Student: The target is the calcium/calmodulin-dependent protein kinase II association-domain domain-containing protein from Thiothrix.

Target sequence: MTSRVTTSASMQSRAPRGAVTGAYVGNTTPPPVDVDALFKRWDAALHTRSVDAVVACYSHDAVLLPTVADEPHVGHKSIADYFKHFLAGSPRGTVTERHVQVGWDMAVDMGTYSFVFADGRKVTARYTFVYRPRAGEWLITHHHSSVLPEQFCKV

Starting nanobody, numbered sequentially along its chain: QVQLQESGGGLVQAGGSLRLSCAASGYSSNFLIIGWYRQAPGKEREFVAAIFSSGITVYADSVKGRFTISRDNAKNTVYLQMNSLKPEDTAVYYCAANLLLYDDLYQYWGQGTQVTVSS

Co-folded model of the target and the binder:
């Protein structure tokens, strides 16, 4: 018999209840992941205009695939280098379309978002954020961003 | 209405310490990031340190190891402990908070407190 409730069922079938989490007894589960809150945390970091605050949203082994770079940016130093330029425009982000998939230790947030910059420019892009738990925090382990073709062609 | 009030600034000799406080009113547990910024005369405002609602702390390279950000949720106050102060730390220090209200992100600023470090 196969079942598609694998996230919860796999957790229940893998270990006795409470054995791994030892911190409590009974039916308490970890809070569900809230990808909108995680996006807004990242957007709040953009508002600080601090590359350090933005990078803190990423795991130390995170991979960023930005729109116009030829190479992936891996780890905090490389990701910080990218955001030095992006933050110069004081971006503010808004998700315009969202699709979410949640697994045992992973959440994938995909869709489109728009940024408004201090000079009034607006950029819309397609995105994927992948989050995984790291020391009790959901951090971005993968981020892909691609501008829409019309905006890219105008550059 | 959200209000932020900095305190704790003043004059101190190099090598000394100060603790800045940022008392917040008009919000509770809906902040995402609260941080400290500074602006020296003739320079742009720069990031100093921040604390996320999760407890994650971040620091600018120039202050790492010397400054510590912390919070007291009961008093709704964020602190910046500044040790081993240098003349280049002289600036007006501002507190700023990023809050989530009805799915919108807002940023609020205090009026600033002067820190002067003499040689």
């Amino acid at each position: 018999m196969t079942s598609r409730v694998t996230t919860s069922a796999s957790m229940q079938s893998r270990a006795p209840r409470g054995a791994v989490t030892g911190a409590y007894v009974g039916n308490t589960t970890p809070p569900p992941v809230d990808v909108d809150a995680l996006f807004k945390r990242w957007d709040a970091a953009l508002h600080t205009r601090s590359v350090d605050a933005v990078v803190a949203c990423y795991s130390h082994d995170a991979v960023l695939l930005p729109t116009v770079a030829d190479e992936p940016h891996v780890g905090h130093k490389s990701i910080a280098d990218y955001f030095k330029h992006f933050l110069a425009g004081s971006p503010r982000g808004t998700v315009t379309e969202r699709h979410v998939q949640v697994g045992w230790d992973m959440a994938v947030d995909m869709g489109t978002y728009s940024f408004v910059f201090a000079d009034g420019r607006k950029v819309t892009a397609r995105y994927t954020f992948v989050y995984r738990p790291r020391a009790g925090e959901w951090l971005i382990t993968h981020h892909h961003s691609s501008v829409l073709p019309e905006q890219f062609c105008k550059v | 209405q959200v209000q932020l009030q900095e305190s704790g600034g003043g004059l101190v000799q190099a090598g000394g310490s100060l603790r800045l406080s940022c008392a917040a009113s008009g919000y509770s547990s809906n902040f995402l990031i609260i941080g400290w910024y500074r602006q020296a005369p003739g320079k742009e405002r720069e990031f100093v340190a921040a604390i996320f609602s999760s407890g994650i702390t971040v620091y600018a390279d120039s202050v790492k190891g010397r400054f510590t950000i912390s919070r007291d949720n009961a008093k709704n106050t964020v602190y910046l402990q500044m040790n081993s102060l240098k003349p280049e730390d002289t600036a007006v220090y501002y507190c700023a908070a990023n809050l989530l209200l009805y799915d919108d992100l807002y940023q609020y600023w205090g009026q600033g407190t002067q820190v002067t470090v003499s040689s």

Tutor: Every structure and binding outcome here is a computer prediction, not a measurement.

Student: The first round makes two binder edits, I33V and I56H. I33 in CDR1 rests against target A44, A45 and T48, while I56 in CDR2 only grazes target A56. What happens?

Tutor: The pair is predicted to be very harmful, so the starting design remains the incumbent, our best so far. No reliable binding arrangement emerges. Valine is a carbon shorter and may leave a gap against those small helix residues, but the histidine could also be responsible.

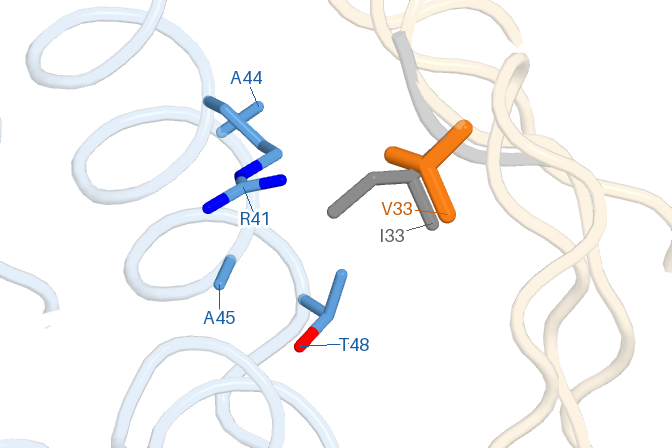
I33V is overlaid on the earlier pose near target A44, A45 and T48, with the old side chain gray, the new one orange and target residues blue. Each close-up shows one of several predicted models, with close polar atoms joined by dashes; a bond that most other predictions lack is treated as absent in the text.

Student: Binder Q107 in CDR3 just brushes target H47. What does Q107E do?

Tutor: It is predicted to be helpful and joins the incumbent. E107 forms a salt bridge with target R92. Glutamate is about the size of glutamine, so the gain probably comes from placing a negative charge within reach of that arginine.

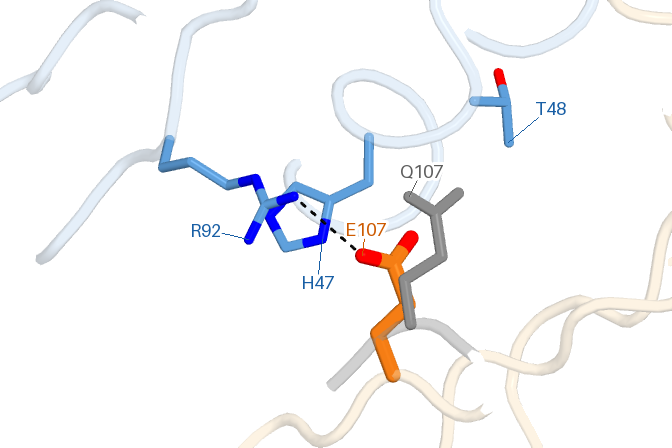
Q107E is shown with target H47, T48 and R92.

Student: And E107R, replacing the glutamate that pairs with target R92?

Tutor: That is predicted to be severely harmful, and E107 stays. The binder can no longer be placed with confidence. A likely cause is that arginine turns an attraction to R92 into a repulsion.

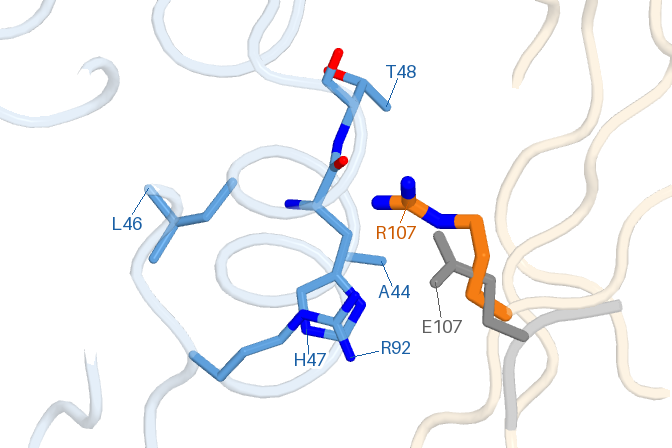
E107R is laid onto the earlier pose near target H47, T48 and R92.

Student: Next come V58F and Y59F in CDR2. Binder V58 sits against target D52 and A53, and binder Y59 hardly reaches D52.

Tutor: Together they are predicted to be very harmful, and neither is kept. There is no dependable pose to inspect. A phenyl ring may be too large where valine meets the helix, though this round cannot separate that from losing the tyrosine hydroxyl.

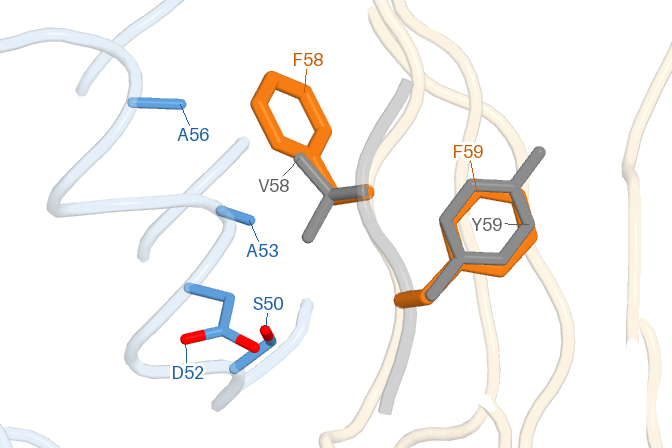
V58F and Y59F appear beside target S50, D52, A53 and A56.

Student: Binder N98 in CDR3 leans on target A44. How does N98R fare?

Tutor: It is predicted to do great harm, leaving the incumbent unchanged. No convincing complex forms in the model. Perhaps a long, charged arginine cannot fit so close to the helix, where alanine offers no opposite charge to compensate for burying it.

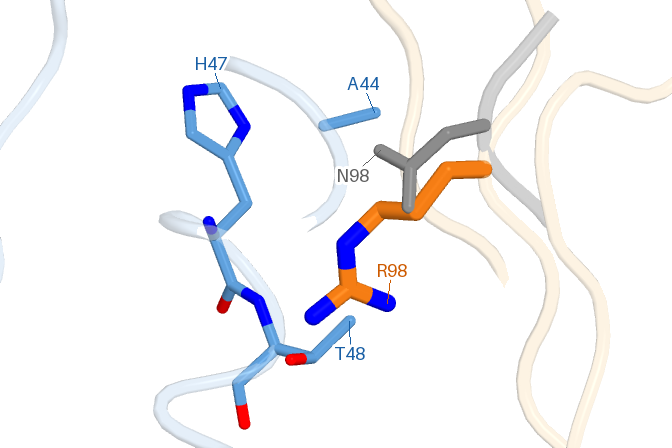
N98R is shown with target A44, H47 and T48.

Student: What about L105F? This CDR3 leucine lies against target D43 and A44.

Tutor: The edit is predicted to be highly harmful and is dropped. The binder's placement becomes uncertain. Both side chains are hydrophobic, so shape is the likelier problem: a flat, rigid ring may not settle where a branched leucine does.

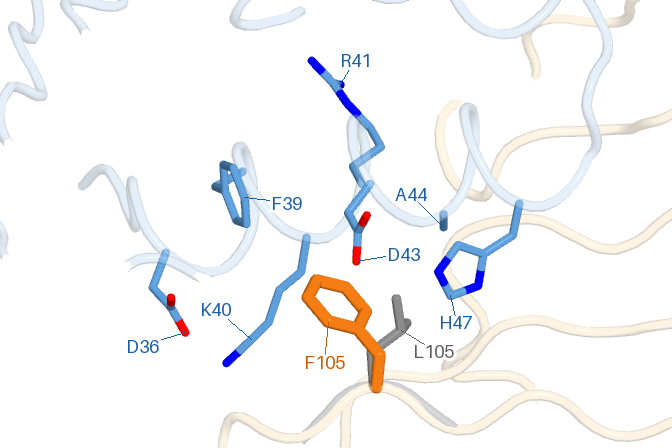
L105F is overlaid on the earlier pose near target K40, D43, A44 and H47.

Student: Also in CDR3, L100 contacts target A37 and K40. What comes of L100I?

Tutor: It is predicted to be helpful, so the incumbent now carries Q107E and L100I. Isoleucine touches the same residues, so the contacts do not explain the gain. Branching nearer the backbone might improve the fit or steady the loop.

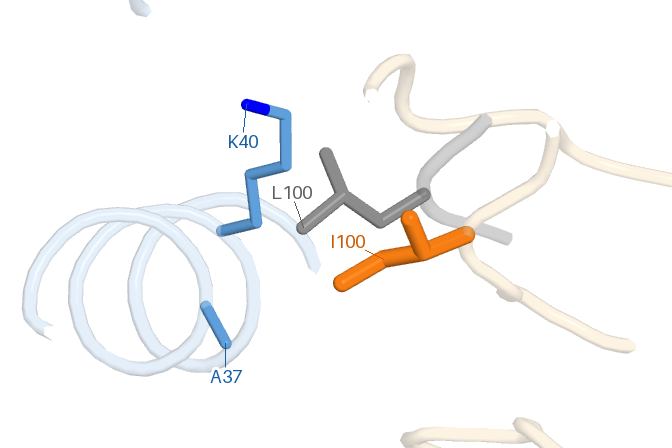
L100I appears with target A37 and K40.

Student: Binder D103 in CDR3 makes a backbone hydrogen bond to target K40. Does D103Q change anything?

Tutor: It is predicted to be harmless, with no real gain, so D103 stays. The bond persists, and binder N98 gains a hydrogen bond to target H47. A backbone interaction need not depend on the side chain, which may explain the tolerance.

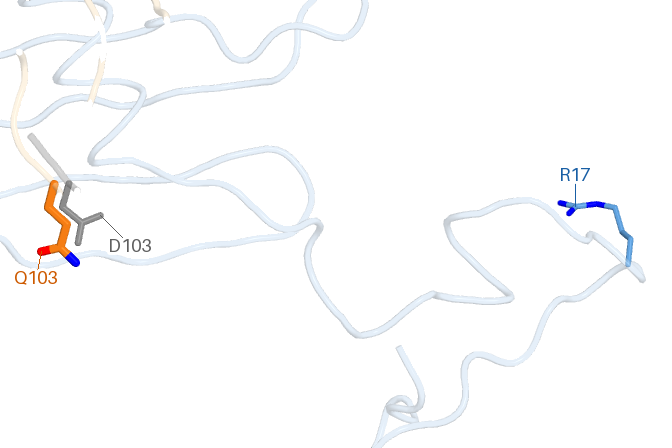
D103Q is shown with target R17.

Student: The next round pairs L32K with D104N. L32 in CDR1 presses on target K40, while D104 in CDR3 skims target R4 and K40.

Tutor: The combination is predicted to be very harmful and is discarded. It yields no trustworthy pose. Leucine can lie along the carbon stretch of K40, whereas lysine would bring like charges together. Removing aspartate's negative charge could contribute too.

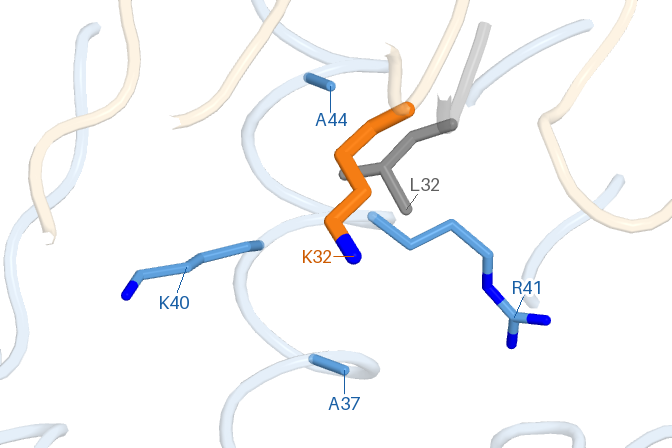
L32K appears among target A37, K40, R41 and A44.

Student: What if D104, with its slight contact to target R4 and K40, changes alone through D104G?

Tutor: That is predicted to be harmless, though the incumbent stands. Glycine still grazes K40, and the bond from binder N98 to target H47 appears again. The aspartate seems dispensable, which points toward L32K as the trouble in the previous round without proving it.

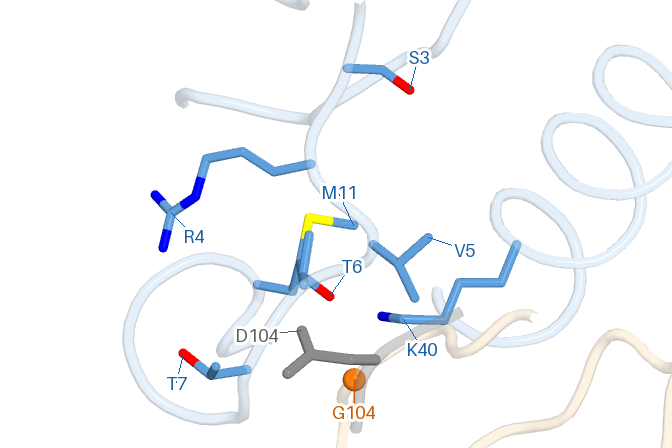
D104G is shown with target S3 through T7, M11 and K40.

Student: Binder F52 in CDR2 nestles against target R41, A53 and A56. What is the outcome of F52I?

Tutor: It is predicted to be strongly harmful, so F52 is retained. Isoleucine scarcely reaches those residues, and the binder shifts. Binder I56 now rests on target A56 and binder D104 forms a salt bridge with target R14, but these do not compensate. The broad ring probably spans a patch that isoleucine cannot fill.

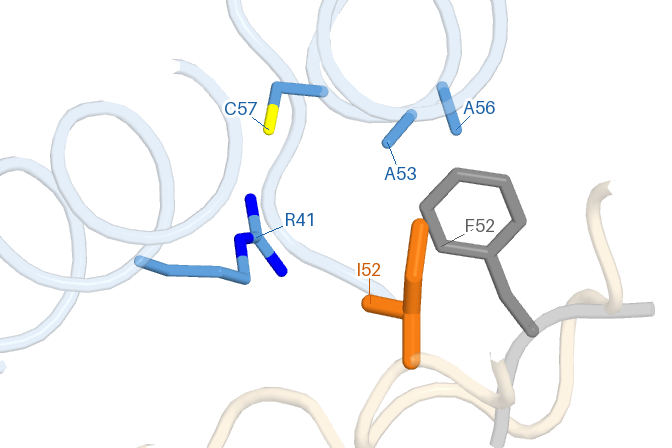
F52I appears with target R41, A53, A56 and C57.

Student: Now V58L comes with E107F. Binder V58 still contacts target D52 and A53, while in this incumbent's model E107 only brushes target M1, H47 and R92.

Tutor: These are predicted to be very harmful together, and both are left behind. No pose is reliable. Leucine may crowd the helix, and phenylalanine gives up any charge attraction to R92; either could account for the loss.

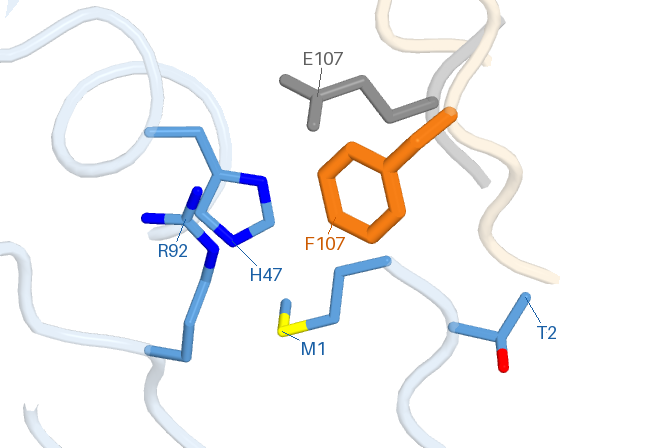
E107F is laid onto the earlier pose near target M1, T2, H47 and R92.

Student: How about D103Y with L105Q? Binder D103 has its backbone bond to target K40, and L105 lies across target K40, D43 and A44.

Tutor: The pair is predicted to be harmful, though less drastically, and is not adopted. Y103 keeps the backbone bond. Q105 touches K40 and hydrogen bonds to its backbone, but loses D43 and A44. Elsewhere, binder L32 reaches target A44 and binder N98 bonds to target H47. Since position 103 tolerates glutamine, losing leucine's nonpolar contact is the likelier cause, although it is not isolated.

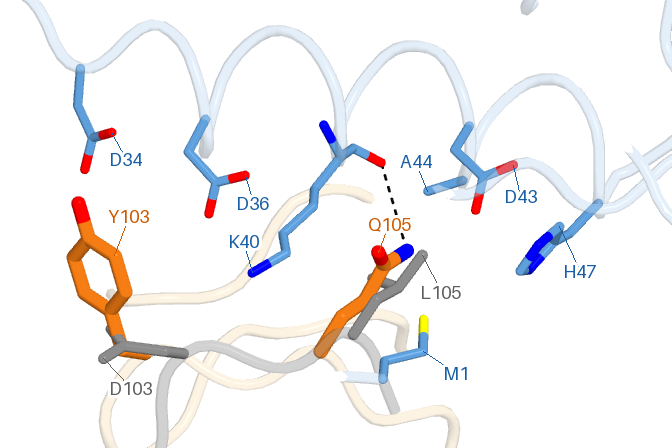
L105Q and D103Y are shown with target D36, K40, D43, A44 and H47.

Student: And D103E alone, at that same residue bonded to target K40?

Tutor: It is predicted to be harmless but no improvement, so the incumbent keeps aspartate. The backbone bond survives, and binder N98 again bonds to target H47. With glutamine and glutamate both tolerated, neither charge nor exact length seems important here.

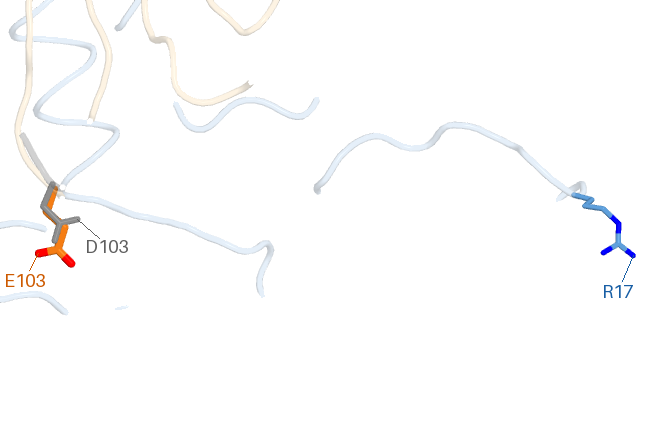
D103E appears with target R17.

Student: V58K puts a lysine where the binder's valine meets target D52 and A53. What follows?

Tutor: It is predicted to be severely harmful, and valine stays. A salt bridge to D52 might look plausible, yet no credible complex emerges. Phenylalanine, leucine and lysine are all larger than valine, suggesting a tight space, though only lysine is tested alone.

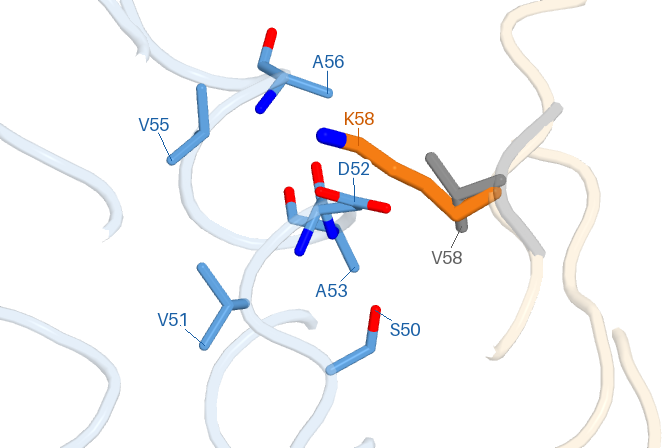
V58K is overlaid on the earlier pose near target S50, D52, A53 and A56.

Student: Back in CDR1, L32 rests on target K40. What does L32R do?

Tutor: The edit is predicted to be very harmful and is rejected. Arginine touches target K40, R41 and A44, while binder I56 gains contact with target E137 and binder N98 bonds to target H47. Wider contact need not be better contact: a positive charge beside K40 and R41 is probably costly, which also fits the round containing L32K.

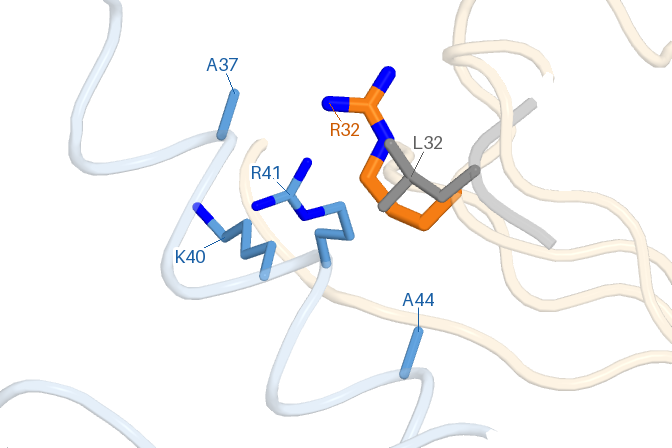
L32R is shown among target A37, K40, R41 and A44.

Student: Next are I56R and N98H. Binder I56 hardly touches target A56, and binder N98 sits against target A44.

Tutor: Together they are predicted to be helpful, and both enter the incumbent. R56 lies against target A56 and E137, hydrogen bonding to the backbone of A56 and forming a salt bridge with E137. These may outweigh its closeness to positively charged target R41. H98 contacts target A44 and H47, and binder L105 also reaches H47. A compact histidine may fit at 98 where arginine does not, but neither edit can take the credit alone.

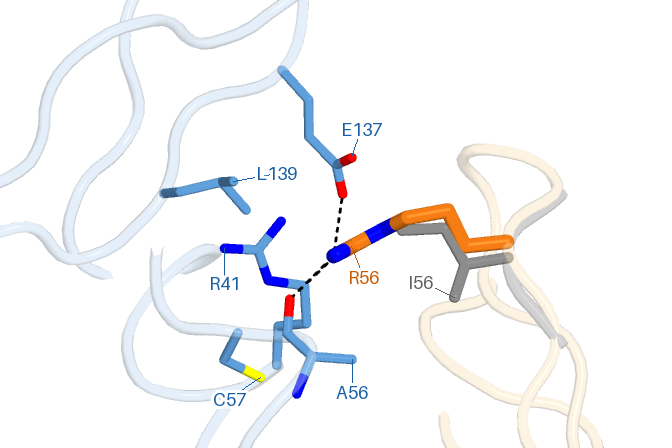
I56R appears with target R41, A56, C57, E137 and L139.

Student: Binder L105 now contacts target K40, D43, A44 and H47. How does L105F fare in this setting?

Tutor: Again it is predicted to be highly harmful, so leucine remains. The ring keeps A44 and H47 but loses K40 and D43. Binder R56 no longer rests on target A56 or sits near R41, and binder I100 loses target A37. Binder L32 and F52 gain target A44 and C57, respectively. The bulkier ring seems to disturb the fit well beyond its own position.

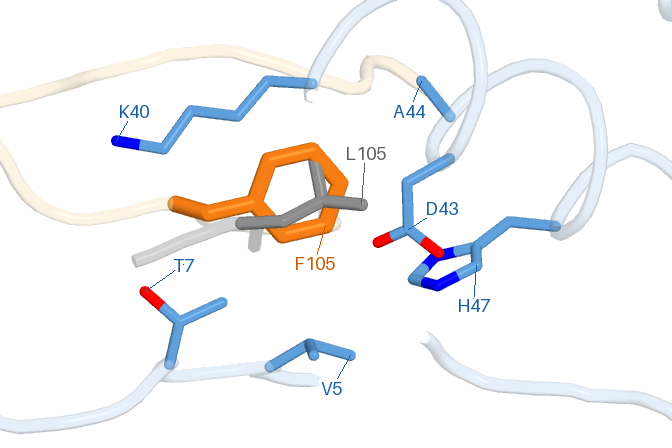
L105F is shown near target K40, D43, A44 and H47, with the old binder laid onto the new pose.

Student: Which design is best overall?

Tutor: The incumbent with I56R, N98H, L100I and Q107E. It is predicted to bind far better than the starting design, and its interface is modelled with confidence.

Final sequence: QVQLQESGGGLVQAGGSLRLSCAASGYSSNFLIIGWYRQAPGKEREFVAAIFSSGRTVYADSVKGRFTISRDNAKNTVYLQMNSLKPEDTAVYYCAAHLILYDDLYEYWGQGTQVTVSS

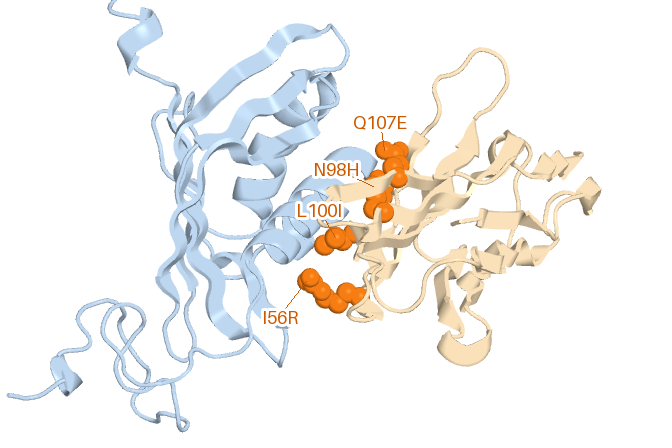
The whole final complex shows the target in pale blue and the binder in pale orange, with side chains that differ from the start as orange spheres.

Student: So what does this target want from a binder?

Tutor: The predictions favor closely fitted, mostly nonpolar side chains against its alanine-rich helices. That means an aromatic ring at binder position 52, a small valine at 58, leucines at 32 and 105, and isoleucine at 100. Binder I33 and H98 cover the area around target A44, while framework Y37 and F47, which no edit tests, meet target T48.

Around that core, they favor complementary charges: binder R56 with target E137, which also hydrogen bonds to binder S54, and binder E107 with target R92. The final model also pairs framework E44 and K64 with target R49 and D52, respectively. Binder positions 103 and 104 tolerate the single edits tried.

The predictions disfavor positive charge at binder positions 32 and 107, arginine at 98, larger residues at 58, trading the ring at 52 for isoleucine, and phenylalanine or probably glutamine at 105.